Client: The target is an LSM domain-containing protein from Acidobacteriota: MSNEAKYLRLLADNKTTIVVHLNGGEEFRGYIEYYDKRFIRLTRRGQPNLFIFKHDIKYLYEESNLPERQTA

The starting antibody Fv, numbered sequentially along each chain, is: VH: QVQLQESGAELMKPGASVKLSCKTSGYDFFLSYIEWLKQRPGHGLEWVGEIYPDDGVTKYNEKFKGRATFTADTSSNMAYMQLSSLTTEDSAIYYCARLALFGLPRMDYWGQGTSVTVSS VL: DIVMTQSPSSLSVSAGEKVTLSCKSSQSLVRGSHKIYLLAWYQQKPGQAPKLLIYGASYRDSGVPDRFTGSGSGTDFTLTISSVQAEDLAVYYCQNLVSNPYTFGAGTKLELK

This is the structural model for those sequences.
Amino acid sequence: MSNEAKYLRLLADNKTTIVVHLNGGEEFRGYIEYYDKRFIRLTRRGQPNLFIFKHDIKYLYEESNLPERQTA
Amino acid sequence: QVQLQESGAELMKPGASVKLSCKTSGYDFFLSYIEWLKQRPGHGLEWVGEIYPDDGVTKYNEKFKGRATFTADTSSNMAYMQLSSLTTEDSAIYYCARLALFGLPRMDYWGQGTSVTVSS
Amino acid sequence: DIVMTQSPSSLSVSAGEKVTLSCKSSQSLVRGSHKIYLLAWYQQKPGQAPKLLIYGASYRDSGVPDRFTGSGSGTDFTLTISSVQAEDLAVYYCQNLVSNPYTFGAGTKLELK
């Protein structure tokens, strides 16, 4: 099992809050409910849950590891 | 150890096609892109495009669309770029690099580059 | 396309000196509600592939010495080398990672006297 696959499993098991940025500029916040080869299922509080294709993801990060906020 | 190993130098004639390879090791193609870049002497770096190897979805710089074709074979950890209708302007060093999908975007590992020479 | 403009085109310094390299983008590189700047810096030594130094404008890649510092915001970014060493002889590139095409600056060549 690759380090990346282990990392995604930990995120899902721990329900770690992540921020997902798509190639089109969309931003979503939630945790991974489950995932497969092609997509992740993102659960969001008070908003519809999403299926996100992995190839649409530009990047994602744990919210708790967020770089210091910069004022625009 | 993440490594990207590119194919050897190519000597080509105008009008020909070339296929470059990029062998990856030390990581899973999962949640990462392979980027292709061009560097001509004295012209810096230019983005050719990218492929998501797991499903083969590609994006191309418009300058290369129609001439560049990216493919990948996850069973052999190989990514390929084919460039057709070569001209002397295509003489360059071509790199493959990994774009990290987890964390902030960055091209954190690069191949050593493949020299392509197109002689008139 | 986002144009990346680097200055100076080259500079020559003595070992131990502090240098500051400039990178300006034609559009803001800020993205997301957390205001992250999607800019990277690379070092390319003669005959080698580029090596990642800085990402997110200010975060050093693993193994990059502390003397390399990235900073800036909006459209104006800098790479500072606090005490230049002989092994820092290279061309330095900045890169837009906001949108395709992922454009690079023309580079700054650092030479030692």

Consultant: All structures and effects of sequence changes here are inferred from computed predictions, not measured.

Client: The first candidate is VH Gly103Tyr with VL Leu38Val/Val98Gly. Gly103 shares a backbone hydrogen bond with target Leu60, Leu38 rests on target Tyr59, and Val98's backbone bonds to target Lys58. Is predicted binding up, down or flat?

Consultant: Down. Those contacts persist, and VH Tyr103 reaches target Tyr61 and Asn65, but VH Leu104 leaves target Tyr59. Bulk at 103 may displace its neighbour, though no swap is isolated. The starting design remains the incumbent.

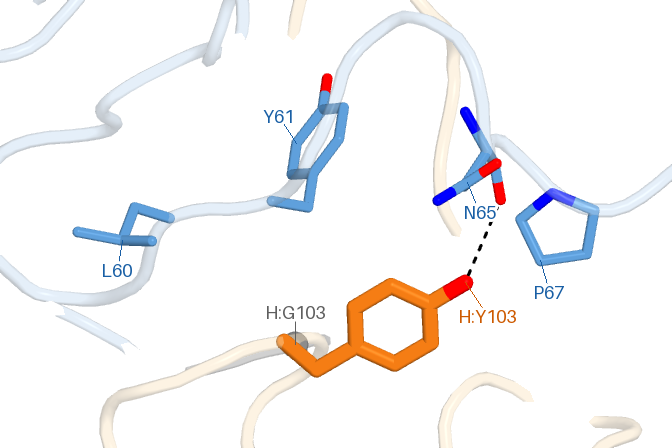
VH Gly103Tyr near target Leu60, Tyr61 and Asn65, with the old residue gray, the new orange and the target's blue. Throughout, dashed lines are the polar contacts of just the one model drawn; the discussion ignores those that don't recur across predictions.

Client: In VH Ala100Gly with VL Tyr102Phe, the alanine has no steady contact and the tyrosine hydrogen-bonds to target Lys58. Is this a poorer predicted binder than the incumbent?

Consultant: No, about equivalent, so the incumbent stays. Both new residues only graze target Lys58. Phenylalanine lacks the bonding hydroxyl, which suggests that this bond is dispensable.

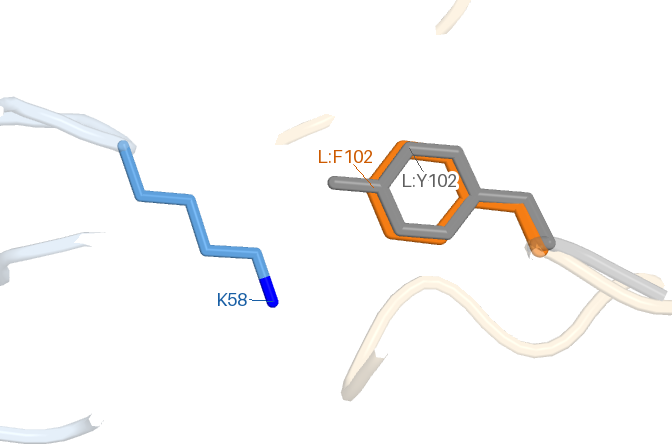
VL Tyr102Phe beside target Lys58.

Client: VH Phe30 lies against target Glu4, Leu8 and Lys54, while VH Leu101 touches target Ile57 and Lys58 and pairs backbones with Leu60. What happens to predicted affinity with VH Phe30Asp/Leu101Ile?

Consultant: It rises, and both swaps carry forward. Asp30 has no steady partner, Ile101 keeps target Lys58 and Leu60, and VL Tyr102 settles against that lysine. Branched isoleucine may favor the extended backbone needed for pairing, but the contacts don't clearly explain the gain or credit either swap.

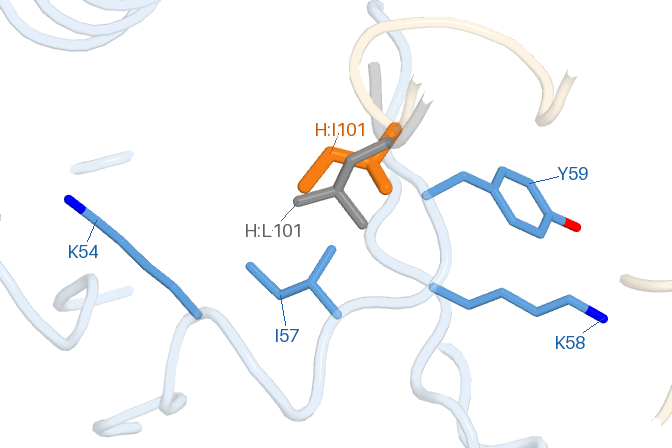
VH Leu101Ile among target Ile57, Lys58 and Tyr59.

Client: VH Phe102 nestles among target Glu4, Tyr7, Leu8 and Leu60. Is VH Phe102Pro predicted to bind more strongly?

Consultant: No, it appears to bind far more weakly, with no reliable placement on the target. Proline removes a large nonpolar side chain and probably distorts CDR-H3 between the residues that bond to target Leu60.

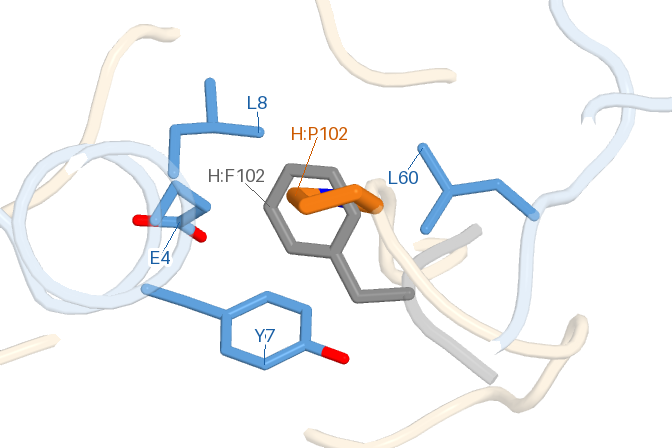
VH Phe102Pro with target Glu4, Tyr7, Leu8 and Leu60.

Client: VH Leu31 touches target Glu4 and Lys54, and VH Tyr33 hydrogen-bonds to target Asn23 and the backbone of His55 and Ile57. Does VH Leu31Arg/Tyr33Ile bring stronger predicted binding?

Consultant: No, it weakens. Arg31 reaches target Glu4, Asp36 and Lys37, but Ile33 holds nothing steadily. Losing the tyrosine's hydrogen bonds plausibly outweighs the new contacts, although arginine may share the blame.

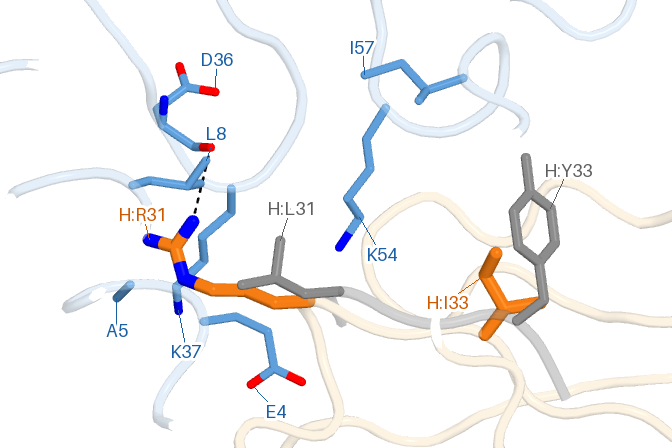
VH Leu31Arg/Tyr33Ile near target Glu4, Asp36, Lys37, Lys54 and Ile57.

Client: VH Tyr27 just brushes target Glu4, as VL Ser99 does target Lys58. Would VH Tyr27Lys with VL Ser99Leu hurt the binder's grip?

Consultant: No, predicted binding holds about steady, and neither swap is kept. Lys27 meets target Ser2, while Leu99 finds no lasting partner. Both positions seem peripheral, and contacts gained and lost elsewhere may cancel.

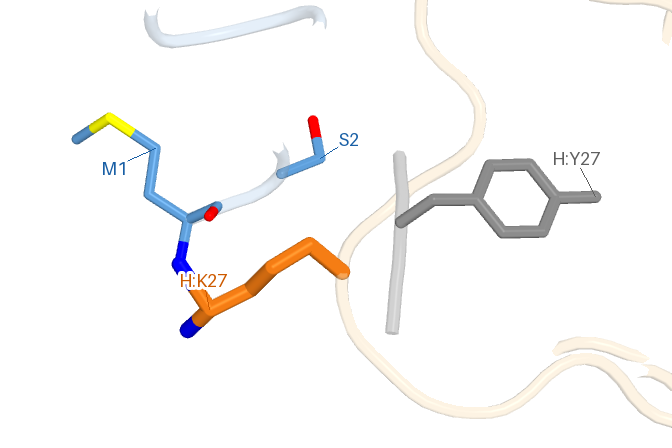
VH Tyr27Lys near target Met1 and Ser2, with the old binder laid onto the new pose.

Client: VH Asp28 hydrogen-bonds to target Ser2 and Glu4, and VH Tyr52 leans on target Lys54 and His55. Up, down or flat: how does VH Asp28Arg/Tyr52Asp affect predicted binding?

Consultant: Far down. The modelled complex is too uncertain to read contacts from. Reversing the charge at 28 or removing the aromatic surface at 52 could each be responsible.

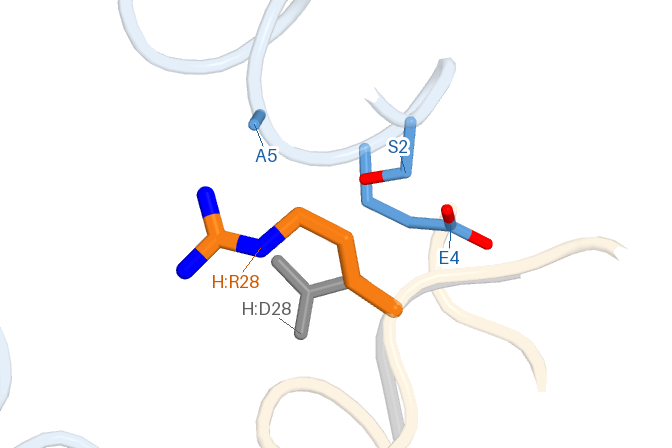
VH Asp28Arg near target Ser2, Glu4 and Ala5, with the variant laid onto the earlier design's pose.

Client: VL His34 touches target Tyr61 and hydrogen-bonds to Glu63, while VL Val98's backbone bonds to target Lys58. Is VL His34Lys/Val98His a poorer predicted binder?

Consultant: No, a better one, and it becomes the incumbent. His98 keeps the backbone bond, and Lys34 only skims target Tyr61, Glu63 and Leu66. Lysine may suit the nearby glutamate's charge, but these light contacts leave the pair's gain largely unexplained.

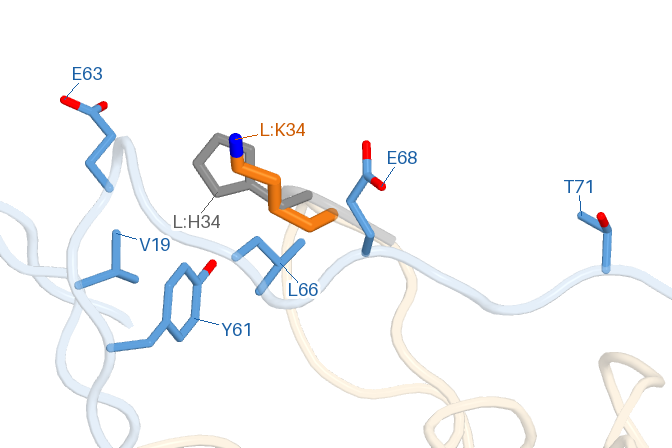
VL His34Lys near target Tyr61, Glu63 and Leu66.

Client: VH Phe102 still sits against target Glu4, Tyr7, Leu8 and Leu60. What happens to affinity when VH Phe102Leu is introduced?

Consultant: Predicted affinity rises, and the swap is kept. Leu102 retains all those partners except Leu8, and VH Asp30 gains a salt bridge to target Lys54. Leucine probably fits more comfortably between the target's helix and strand, staying nonpolar without proline's backbone constraint.

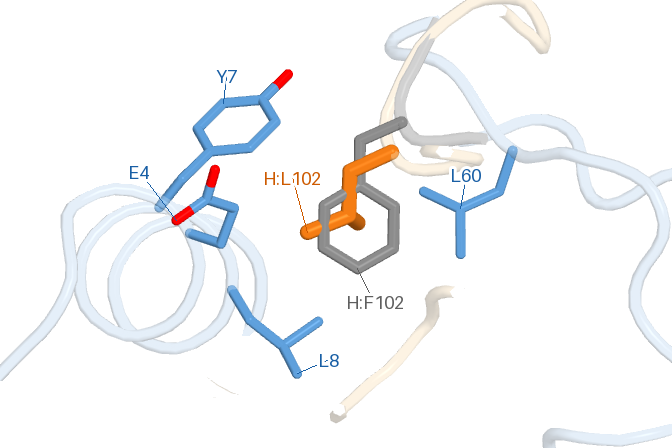
VH Phe102Leu among target Glu4, Tyr7, Leu8 and Leu60.

Client: VH Asp30 now has that salt bridge, and VH Pro105 rests on target Tyr59. Is VH Asp30Asn/Pro105Tyr predicted to bind more strongly?

Consultant: No, it appears much weaker. Neutral Asn30 loses target Lys54. Tyr105 lies against target Lys58 and Tyr59, while VH Ile101 loses touch with the latter. The missing charge pair and crowding by the new ring are both plausible causes.

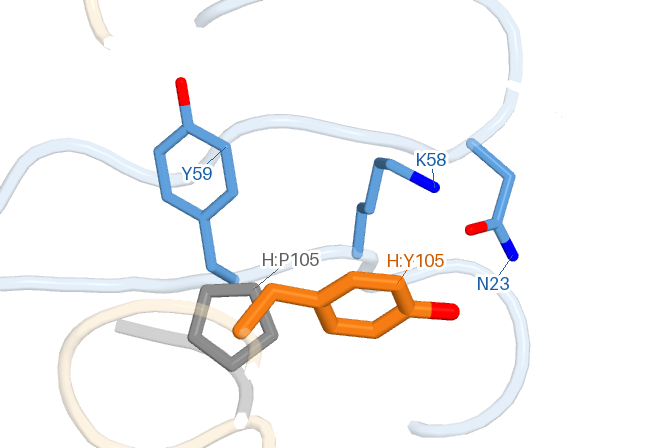
VH Pro105Tyr beside target Asn23, Lys58 and Tyr59.

Client: VH Leu102 contacts target Glu4, Tyr7 and Leu60, VL Tyr37 has no steady partner, and VL Tyr59 touches target Pro67. Does VH Leu102Asp with VL Tyr37Ser/Tyr59Trp bring stronger binding?

Consultant: No, predicted binding weakens sharply. Asp102 keeps only target Tyr7, whereas Ser37 stays unengaged and Trp59 still meets target Pro67. The likeliest culprit among them is aspartate, which puts a negative charge in a largely nonpolar site beside target Glu4.

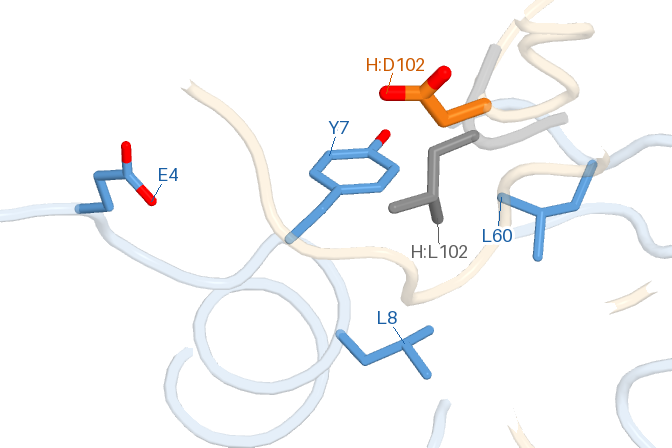
VH Leu102Asp with target Glu4, Tyr7, Leu8 and Leu60.

Client: VH Leu31 touches target Leu8 and Lys54, VH Leu104 meets target Tyr59, and VL Tyr59 meets target Pro67. Would VH Leu31Ile/Leu104Ser with VL Tyr59Ser hurt the grip?

Consultant: Yes, it is expected to weaken greatly. Ile31 and Ser104 make only glancing contacts, and Ser59 bonds to the backbone of target Glu68. VH Asp54 gains salt bridges to target Lys37 and Arg38, but these apparently cannot replace the lost nonpolar packing and VH Asp30's bridge.

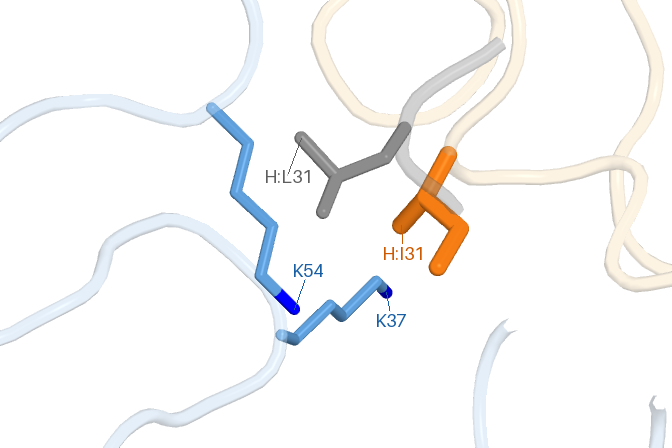
VH Leu31Ile near target Lys37 and Lys54, with the old binder laid onto the new pose.

Client: VH Tyr52 covers target Lys54 and His55, and VH Leu104 lies on target Tyr59. Is predicted binding up, down or flat with VH Tyr52Asn/Leu104Ala?

Consultant: Down, by a lot. The binder shifts, leaving Asn52 grazing target Asn23 and His55, and Ala104 grazing target Tyr61. Both side chains shrink, so the binder probably loses support in two places at once.

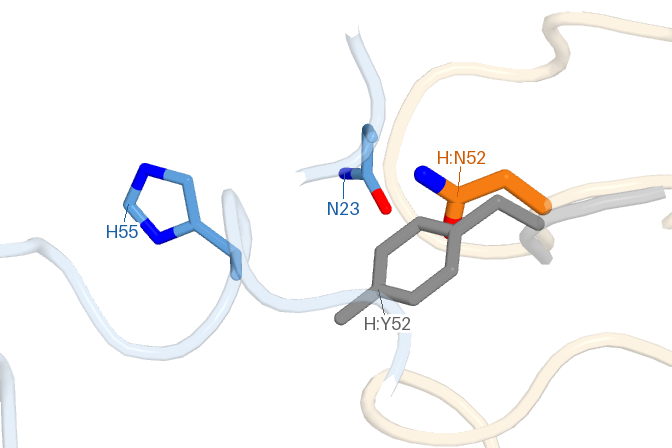
VH Tyr52Asn near target Asn23 and His55, with the old binder laid onto the new pose.

Client: VH Leu104 and Pro105 both touch target Tyr59, while VL Arg31 lies against target His21 and Lys58. Is VH Leu104Ile/Pro105Met with VL Arg31Glu a poorer predicted binder?

Consultant: No, a better one, and all three swaps carry forward. Glu31 forms a salt bridge with target Lys58 and a hydrogen bond with target Tyr59. Met105 presses against both, Ile104 makes only light contact, and VL Lys34 gains a salt bridge to target Glu63. Turning repulsion near target Lys58 into attraction is a likely reason, though that swap is not isolated.

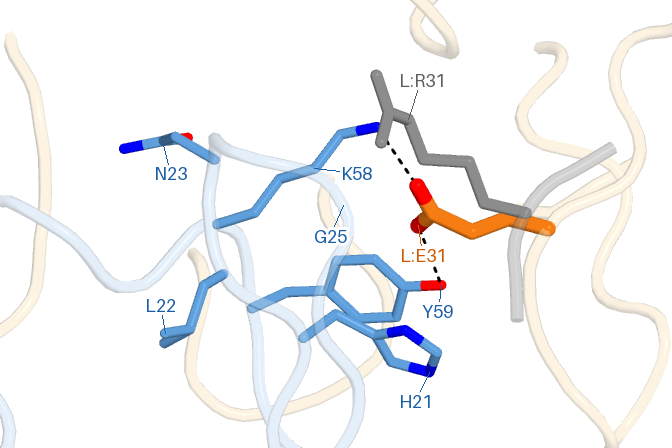
VL Arg31Glu among target His21, Lys58 and Tyr59.

Client: VH Leu102 sits against target Glu4, Tyr7 and Leu60, VL Ser58 brushes target Gln70, and VL Tyr59 rests on target Pro67. Is VH Leu102Pro with VL Ser58Asn/Tyr59Ile predicted to bind more strongly?

Consultant: No, it appears far weaker, and no trustworthy bound arrangement emerges. Proline alone at VH 102 has the same effect, so it is the main suspect.

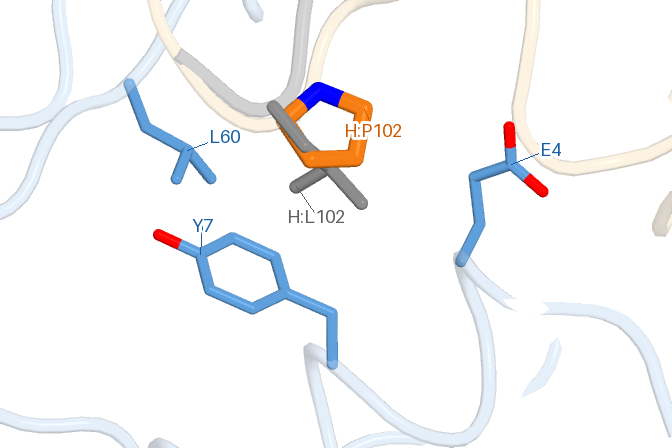
VH Leu102Pro with target Glu4, Tyr7 and Leu60.

Client: Next to that leucine, VH Gly103 pairs backbones with target Leu60. Does VH Leu102Phe/Gly103Gln bring stronger binding than the incumbent's?

Consultant: No, modelled binding falls steeply. Phe102 regains target Leu8, and Gln103 keeps the backbone bond and adds a hydrogen bond to target Tyr7. However, VH Asp30 loses target Lys54 and VH Ile101 loses target Ile57. Extra bulk in this loop may unseat contacts elsewhere.

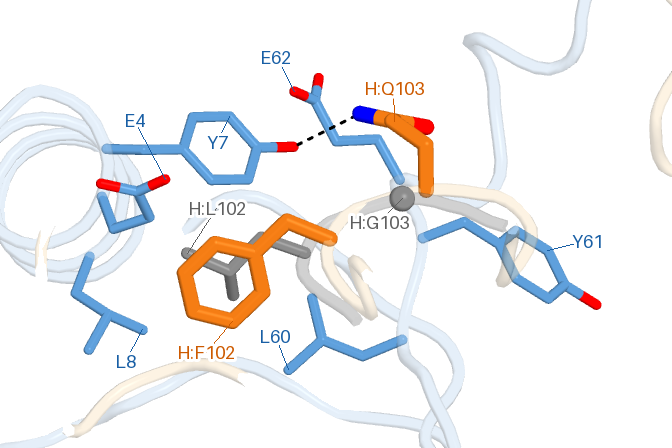
VH Leu102Phe/Gly103Gln near target Glu4, Tyr7, Leu8 and Leu60.

Client: VH Tyr33 bonds to target Asn23, His55 and Ile57, VH Val57 touches target His55, and VL Leu97 skims target Lys58. Would VH Tyr33Ile/Val57Asp with VL Leu97Gly hurt the grip?

Consultant: Yes, severely, according to the prediction. Ile33 and Asp57 have no lasting contacts, while Gly97 still skims target Lys58. This second loss involving VH Tyr33Ile suggests that the tyrosine matters, although it never changes alone.

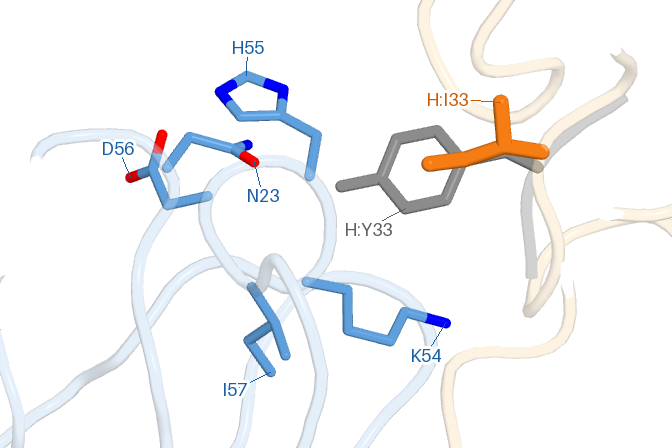
VH Tyr33Ile near target Asn23, His55 and Ile57.

Client: VH Val57 rests on target His55, and VL Leu38 on target Tyr59. Up, down or flat for VH Val57Ile with VL Leu38Phe?

Consultant: Predicted binding is far down, with no dependable structure to explain why. Both swaps enlarge nonpolar side chains, so one or both sites may lack room.

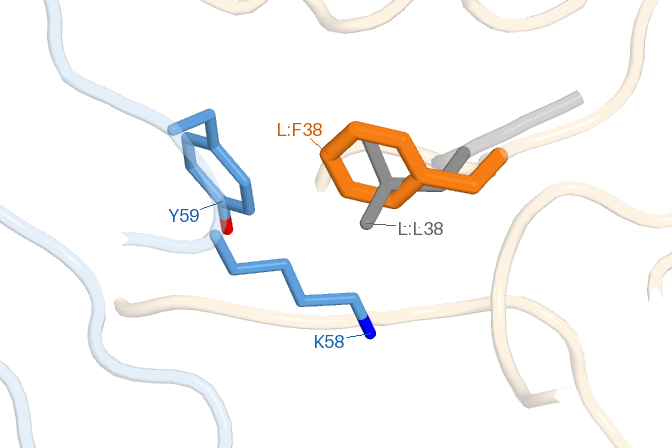
VL Leu38Phe beside target Lys58 and Tyr59.

Client: Which candidate is best overall?

Consultant: The incumbent carrying VH Phe30Asp/Leu101Ile/Phe102Leu/Leu104Ile/Pro105Met and VL Arg31Glu/His34Lys/Val98His. It is predicted to bind far better than the start, with a confidently modelled interface: VH: QVQLQESGAELMKPGASVKLSCKTSGYDFDLSYIEWLKQRPGHGLEWVGEIYPDDGVTKYNEKFKGRATFTADTSSNMAYMQLSSLTTEDSAIYYCARLAILGIMRMDYWGQGTSVTVSS VL: DIVMTQSPSSLSVSAGEKVTLSCKSSQSLVEGSKKIYLLAWYQQKPGQAPKLLIYGASYRDSGVPDRFTGSGSGTDFTLTISSVQAEDLAVYYCQNLHSNPYTFGAGTKLELK

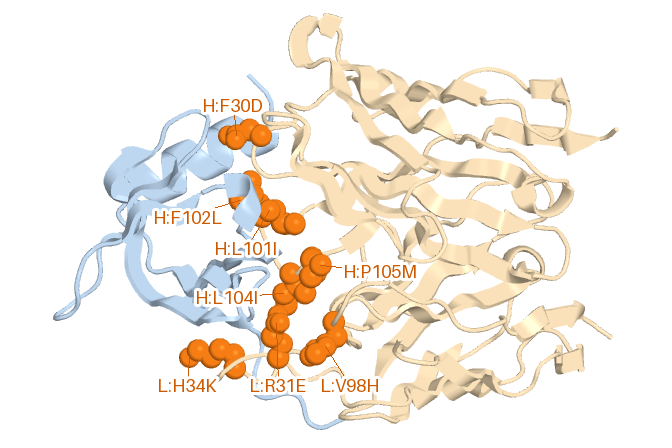
The final complex, with the target pale blue, the binder pale orange and side chains that differ from the start as orange spheres.

Client: What does this target want from a binder?

Consultant: The predictions favor a CDR-H3 whose backbone pairs with target Leu60 through VH Ile101 and Gly103. Between them, VH 102 wants a nonpolar side chain against target Glu4, Tyr7 and Leu60, with leucine preferred to phenylalanine. That is the firmest lesson, since the rest come from combined swaps.

Around this core, they favor complementary charges: VH Asp30 for target Lys54, VL Glu31 for target Lys58, and VL Lys34 for target Glu63. They also favor keeping VH Tyr33 for hydrogen bonds, VH Tyr52 for aromatic packing against target Lys54 and His55, and nonpolar VH Met105 and VL Leu38 against target Tyr59.

They argue against proline at VH 102 and, less directly, against aspartate there, bulky residues at VH 103, small ones at VH 104, and aromatic rings at VH 105 or VL 38.